# Ranking antibody Fv variants against a bacterial RNA-binding protein

The target was a bacterial RNA-binding protein, or possibly one domain of it: MKHFTLESNMRASIGGAFYPSGYSMVMFPSADDADRIGHRLIENGVSGDEVYLIDAETVLREISPTVSDSDNPLPSAGTDAATVRAYTKLAREGHTGLLVKTKDEAAANQMMELVRTVPYSIAQRYRTLVIEDL

The starting binder was an antibody Fv: VH: QITLKESGPTLVKPTQTLTLTCTFSGFSPLFDNWDTSWIRQPPGKALEWLALIDKDGDKYNNPSLKSRLTVTKDTSKNQVVLTMTNMDPVDTATYYCARSTIKFVFFYWGQGTLVTVSS VL: DIQMTQSPSSLSTSVGDRVTITCRASQGIGNDLAWYQQKPGKAPKLLIYEKDYLRSGVASRFSGSGSGTDFTFTISSLQPEDVATYFCQQEYDDEATFGQGTKLEIK

Structure prediction before any mutation:
Amino acid sequence: MKHFTLESNMRASIGGAFYPSGYSMVMFPSADDADRIGHRLIENGVSGDEVYLIDAETVLREISPTVSDSDNPLPSAGTDAATVRAYTKLAREGHTGLLVKTKDEAAANQMMELVRTVPYSIAQRYRTLVIEDL
Amino acid sequence: QITLKESGPTLVKPTQTLTLTCTFSGFSPLFDNWDTSWIRQPPGKALEWLALIDKDGDKYNNPSLKSRLTVTKDTSKNQVVLTMTNMDPVDTATYYCARSTIKFVFFYWGQGTLVTVSS
Amino acid sequence: DIQMTQSPSSLSTSVGDRVTITCRASQGIGNDLAWYQQKPGKAPKLLIYEKDYLRSGVASRFSGSGSGTDFTFTISSLQPEDVATYFCQQEYDDEATFGQGTKLEIK
Repeated sequence: MKHFTLESNMRASIGGAFYPSGYSMVMFPSADDADRIGHRLIENGVSGDEVYLIDAETVLREISPTVSDSDNPLPSAGTDAATVRAYTKLAREGHTGLLVKTKDEAAANQMMELVRTVPYSIAQRYRTLVIEDL
Repeated sequence: QITLKESGPTLVKPTQTLTLTCTFSGFSPLFDNWDTSWIRQPPGKALEWLALIDKDGDKYNNPSLKSRLTVTKDTSKNQVVLTMTNMDPVDTATYYCARSTIKFVFFYWGQGTLVTVSS
Repeated sequence: DIQMTQSPSSLSTSVGDRVTITCRASQGIGNDLAWYQQKPGKAPKLLIYEKDYLRSGVASRFSGSGSGTDFTFTISSLQPEDVATYFCQQEYDDEATFGQGTKLEIK
């Protein structure tokens, strides 16, 4: 698995919020579960270059700052920001993120077959214009 | 179930060209990030990596075997083919194919095929 | 070309004993080391990759450690089914190099 560094292609064109288009994001209460699921995905065909383990500190350092604390009434900015604030809250509770490249709905569903074998708090798929709850 | 099977001749004469085929099944097409490698093991000796063809079709050969090796893949047949030229008795070994999603880490192995090179 | 040297070349010990096998690379390879088990007449089986990550389904008595040039494989409590030859393998460069193997037997 790769160490996470926020790249420009992982930010929305407008507003700059964390938006890894073409990826799915899962938050786990257990760092060990996140690591184990990530490695099982790699062993089942996901490229090791396309799976990121994102510990709580890294979520707070790299992802949380992509949104401001100010309220924003714009619906699209609100959706992106609300999602990052949810990740921020979970990271403050010690949750670990797993970011996985999922090219289509079938790949995301296959990822979720493994994810559902352990406790997780949120799982979302980032599409070009919409964040899909998994 | 994931399976890999090596097939080809079990006896070749010196100077002949060996062609081995790895046929695989049970790998999900939704995650098509598999590299395929050939590895050999002479009787009682260490494993020796021969060649790798990655998910993008890029090819890697063991430099000690120079240009004797050609690896190709046919995704429609779930096959990877090794060709090794100018066989010699020192090339007698069990030949394995292996597949992985991490370059040069070998997650899944075939059962192997013994190839004997003798007159 | 990276050379991998294992020690010992063979080992005979008792069920329940701790087993330690070492592997040294001729140059730094970071964390890019794997460990394989091979039973007679069978293909190798990957146990550990990324120096210390246990592959799914592998027993927890197996572990790996080290970095750079010096790596260690450990069986915490030897079981009868662990009789095999064990190989290390580097994956650092655009090639793979295996150690010569360590044959493990039970007294």

Binder residues carry H: for the heavy chain or L: for the light, and target residues have no prefix. Numbering is sequential along each chain.

The site centred on a target helix bearing H39, I42 and E43, and the following loop around G45. The light chain and CDR-H3 met the helix, while CDR-H1 spanned the loop and a second helix bearing A106, A107 and Q110. All structures and outcomes here were computed, and none was confirmed by experiment. Each candidate was compared with the baseline, the best design up to that point.

## H:L30V

In CDR-H1, H:L30 rested against A106 and Q110. Compared with the baseline, the valine candidate showed a gain in predicted affinity and was carried forward. Valine kept both contacts and added A107, so its shorter side chain probably fitted more closely against this alanine patch.

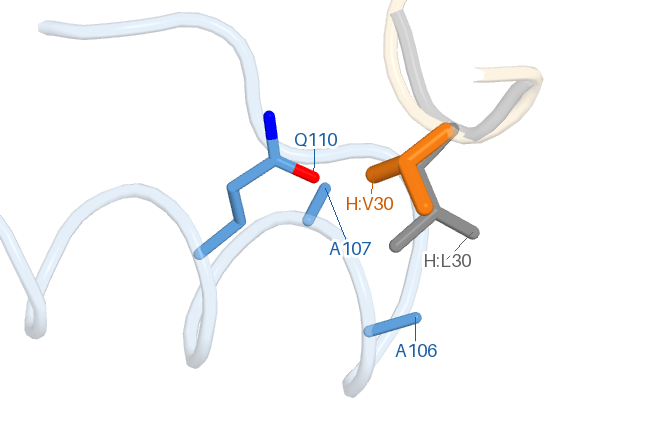
H:L30V beside A106, A107 and Q110, with the old side chain gray, the new one orange and target residues blue. These views use one predicted model apiece and draw its polar contacts as dashes; the text goes by what most predictions agree on, which may be fewer bonds.

## L:K51A

L:K51, in CDR-L2, had no lasting contact with the target. Alanine was a predicted upgrade to binding and joined the baseline. It made no lasting contact either, so the contacts leave this gain unexplained.

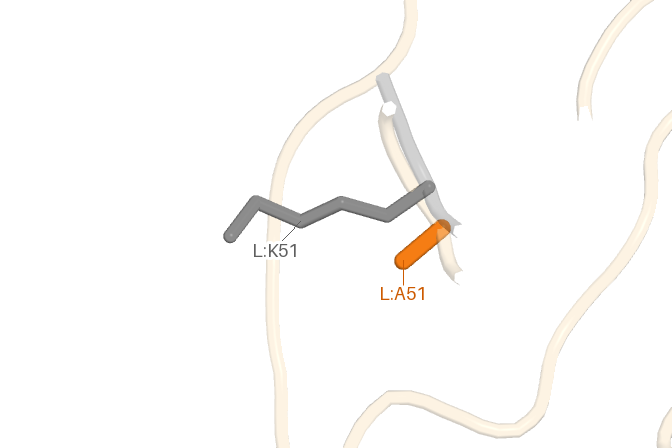
L:K51A, with no target residue near enough to draw.

## L:S56I

L:S56, in CDR-L2, hydrogen-bonded to E43 through both backbone and side chain. Isoleucine made for a worse binder in the prediction and was dropped. It kept the backbone bond and lay against R40 and E43, but nonpolar contact with charged residues apparently could not replace the hydroxyl's bond.

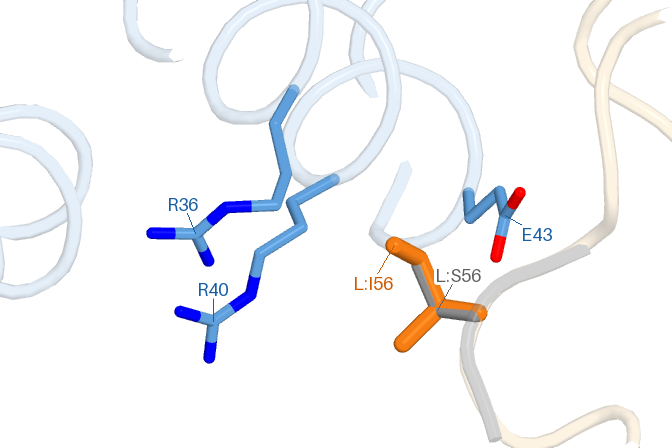
L:S56I with target residues R36, R40 and E43.

## L:E50N

L:E50, also in CDR-L2, formed hydrogen bonds with H39 and the backbone of M1. Modelled with the target, the asparagine variant seemed a weaker binder and was set aside. Both bonds vanished, and H:T101 lost its contacts with V46 and G48. The shorter, neutral amide probably could not reach glutamate's partners, which may have let the binder shift.

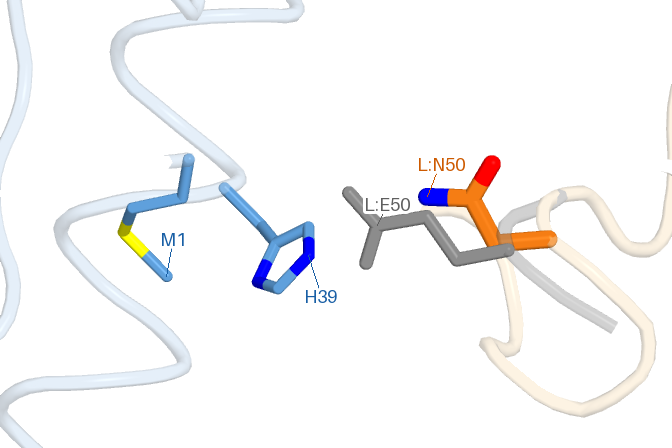
L:E50N with target residues M1 and H39.

## H:T101M

In CDR-H3, H:T101 nestled against I42, G45 and V46. Its hydroxyl bonded to the backbone of I42, and its own backbone to that of G48. With methionine, the predicted hold on the target loosened sharply, and threonine stayed.

Methionine touched I42, E43 and G45 but made neither hydrogen bond, and H:F107 came away from I42. This spot seemed to need a small polar side chain that could pair with exposed target backbone.

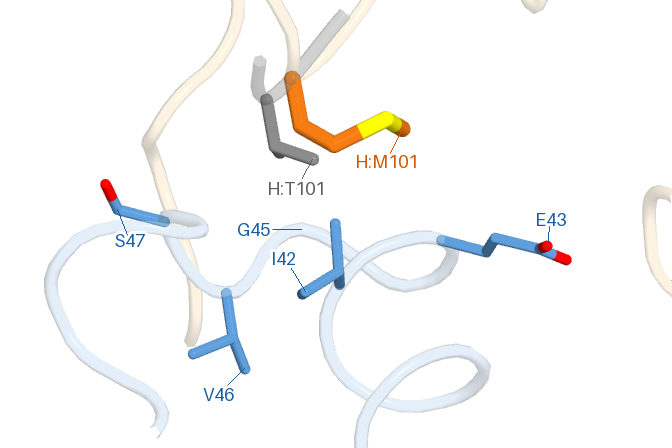
H:T101M with target residues I42, E43, G45, V46 and S47.

## H:N33G

H:N33, in CDR-H1, hydrogen-bonded to the backbone of G45 and leaned on S47. Relative to the baseline, the glycine candidate showed a large gain in computed affinity and was adopted. H:G33 bonded to G45 backbone to backbone, and neighbouring H:D32 gained a salt bridge with K103. Having no side chain and more backbone freedom, glycine may have let the two loops settle together.

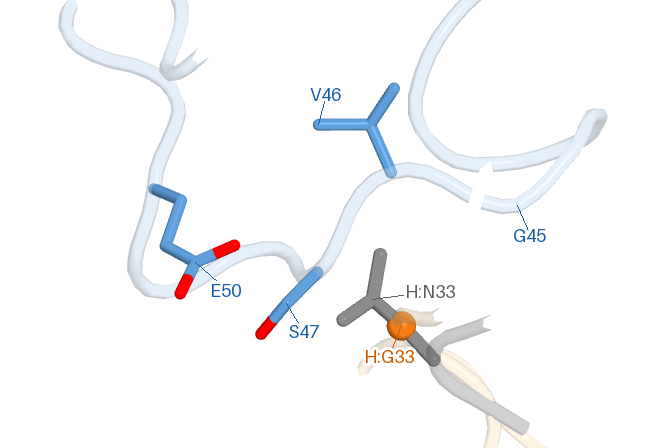
H:N33G with target residues G45, V46, S47 and E50.

## H:D32A

H:D32 now held that salt bridge with K103. Alanine was a neutral mutation for predicted binding and was not kept. It only grazed G45 and K103, which suggested that the bridge added little and was not the main source of the glycine's benefit.

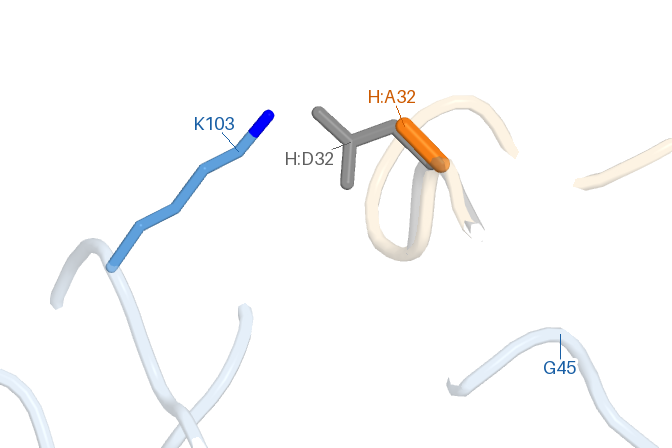
H:D32A with target residues G45 and K103.

## L:Y53L

L:Y53, in CDR-L2, lay against H39. Leucine made for a worse predicted binder, so tyrosine remained. Leucine still touched H39, but L:E50 lost its bond to M1. The aromatic ring may have suited histidine better while helping to keep that nearby bond in place.

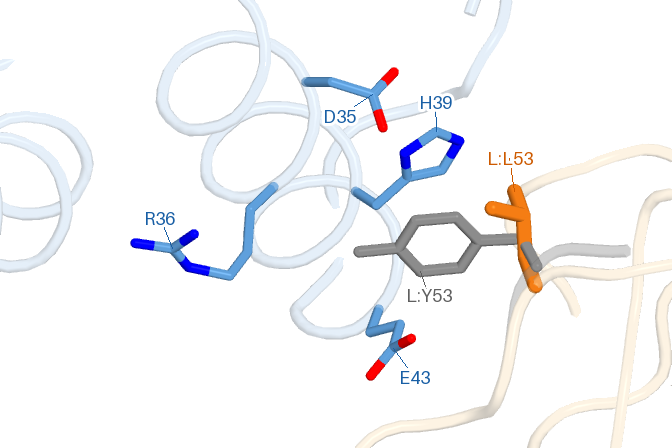
L:Y53L with target residues D35, R36, H39 and E43.

## H:Y108H

H:Y108, in CDR-H3, had bonded to the backbone of E43 at the start, but in the baseline it only brushed that residue. The modelled histidine variant seemed no different as a binder, and the baseline stood. Histidine also just brushed E43, so there was probably little to lose.

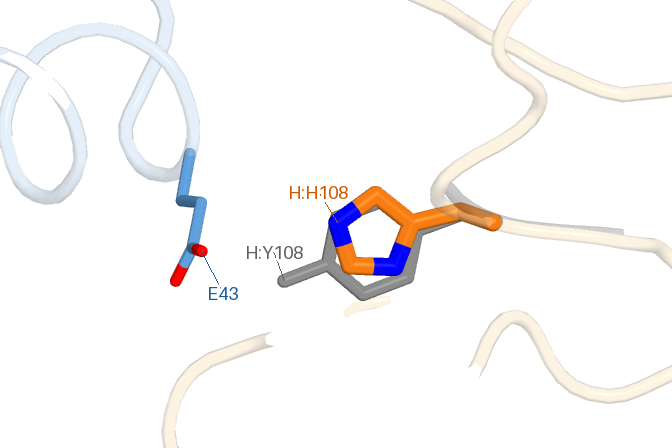
H:Y108H with target residue E43.

## H:F31L

H:F31, in CDR-H1, sat among L41, G45, V46, A107 and Q110. With leucine, the computed hold on the target was essentially unchanged, and phenylalanine stayed. Leucine kept every partner but L41, suggesting that hydrophobic bulk mattered here more than aromaticity.

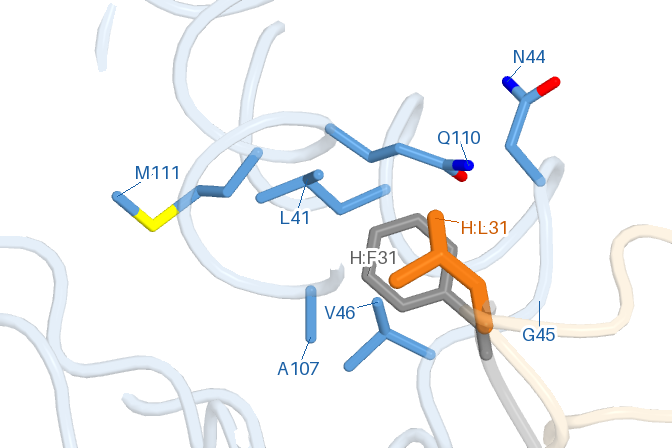
H:F31L with target residues L41, N44, G45, V46, A107, Q110 and M111.

## H:W34L

H:W34, in CDR-H1, rested on G45. Compared with the baseline, the leucine candidate showed a large loss of predicted affinity and was discarded. Leucine found no stable target contact, and H:F107 lost I42, although H:Y108 regained its bond to the backbone of E43. A broad indole can lie against the backbone that glycine leaves exposed, and leucine was probably too small to do so.

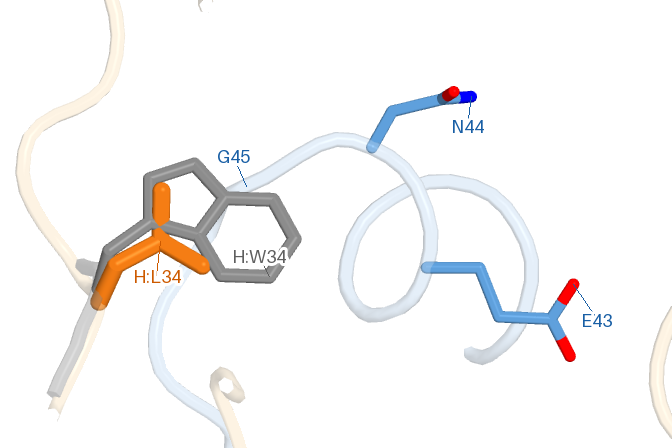
H:W34L with target residues E43, N44 and G45.

## H:D32N

This candidate replaced H:D32, the salt-bridge partner of K103, with a neutral residue of similar shape. The mutation left predicted binding about the same and was not adopted. Like alanine, asparagine made only glancing contact with G45 and K103, again implying that the charge was dispensable.

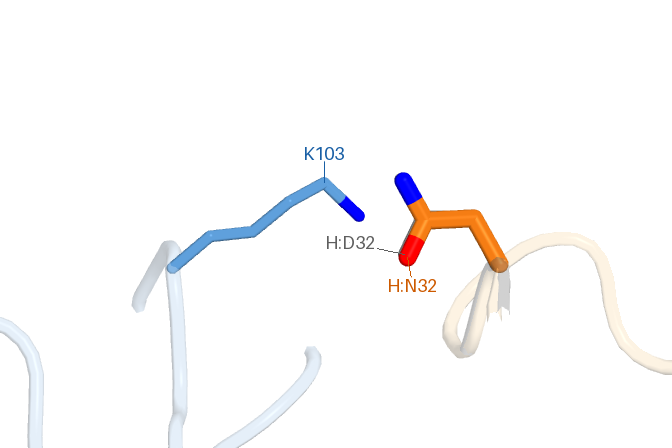
H:D32N with target residue K103.

## H:F107A

H:F107, in CDR-H3, pressed against I42 and E43. Alanine made for an essentially unchanged binder in the prediction, and the baseline was retained. Both contacts disappeared, so the ring apparently contributed little. Its separation from I42 was therefore unlikely to explain the losses with H:T101M and H:W34L.

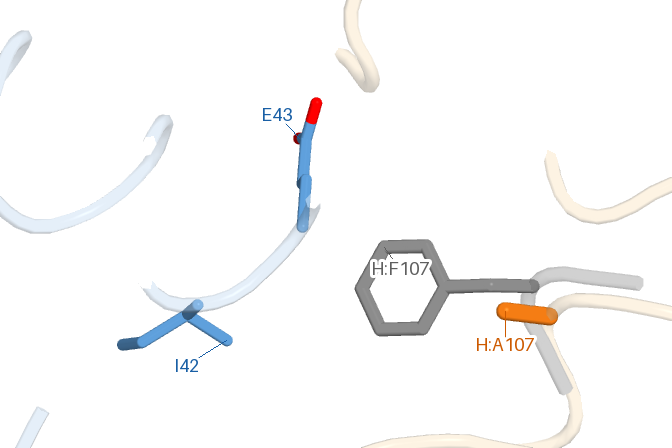
H:F107A with target residues I42 and E43.

## H:P29S

H:P29, in CDR-H1, scarcely reached K103. Modelled in the complex, the serine variant appeared to bind no differently and was not carried forward. Its contact with K103 was equally faint, and the loop seemed not to depend on proline's rigidity.

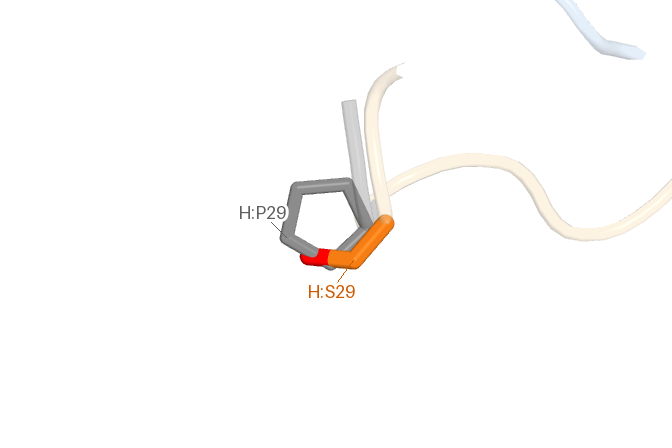
H:P29S, with no target residue near enough to draw.

## The final design

The best design combined H:L30V, L:K51A and H:N33G, and its predicted binding was far better than that of the start: VH: QITLKESGPTLVKPTQTLTLTCTFSGFSPVFDGWDTSWIRQPPGKALEWLALIDKDGDKYNNPSLKSRLTVTKDTSKNQVVLTMTNMDPVDTATYYCARSTIKFVFFYWGQGTLVTVSS VL: DIQMTQSPSSLSTSVGDRVTITCRASQGIGNDLAWYQQKPGKAPKLLIYEADYLRSGVASRFSGSGSGTDFTFTISSLQPEDVATYFCQQEYDDEATFGQGTKLEIK

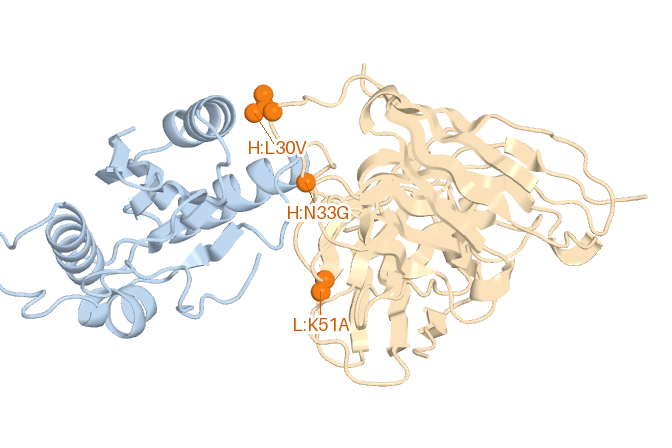
The whole final complex, with the target pale blue, the binder pale orange and side chains that differ from the start as orange spheres.

## What this target wants from a binder

The predictions favored a close fit to the target backbone around G45. The largest effects arose there, with glycine preferred at H:33, a broad tryptophan at H:34 and a small, hydrogen-bonding threonine at H:101. Toward the helix bearing A107, they favored compact valine at H:30 and accepted either phenylalanine or leucine at H:31.

Along H39 and E43, they favored glutamate at L:50, aromatic tyrosine at L:53 and serine's hydroxyl at L:56. Alanine outranked lysine at L:51 without any steady target contact. H:29, H:32, H:107 and H:108 tolerated the mutations tried, even when a salt bridge or ring contact was lost.

By these predictions, the changes to avoid were trading the hydroxyls at H:101 or L:56 for larger nonpolar groups, replacing the rings at H:34 or L:53 with leucine, and putting a shorter, neutral side chain at L:50.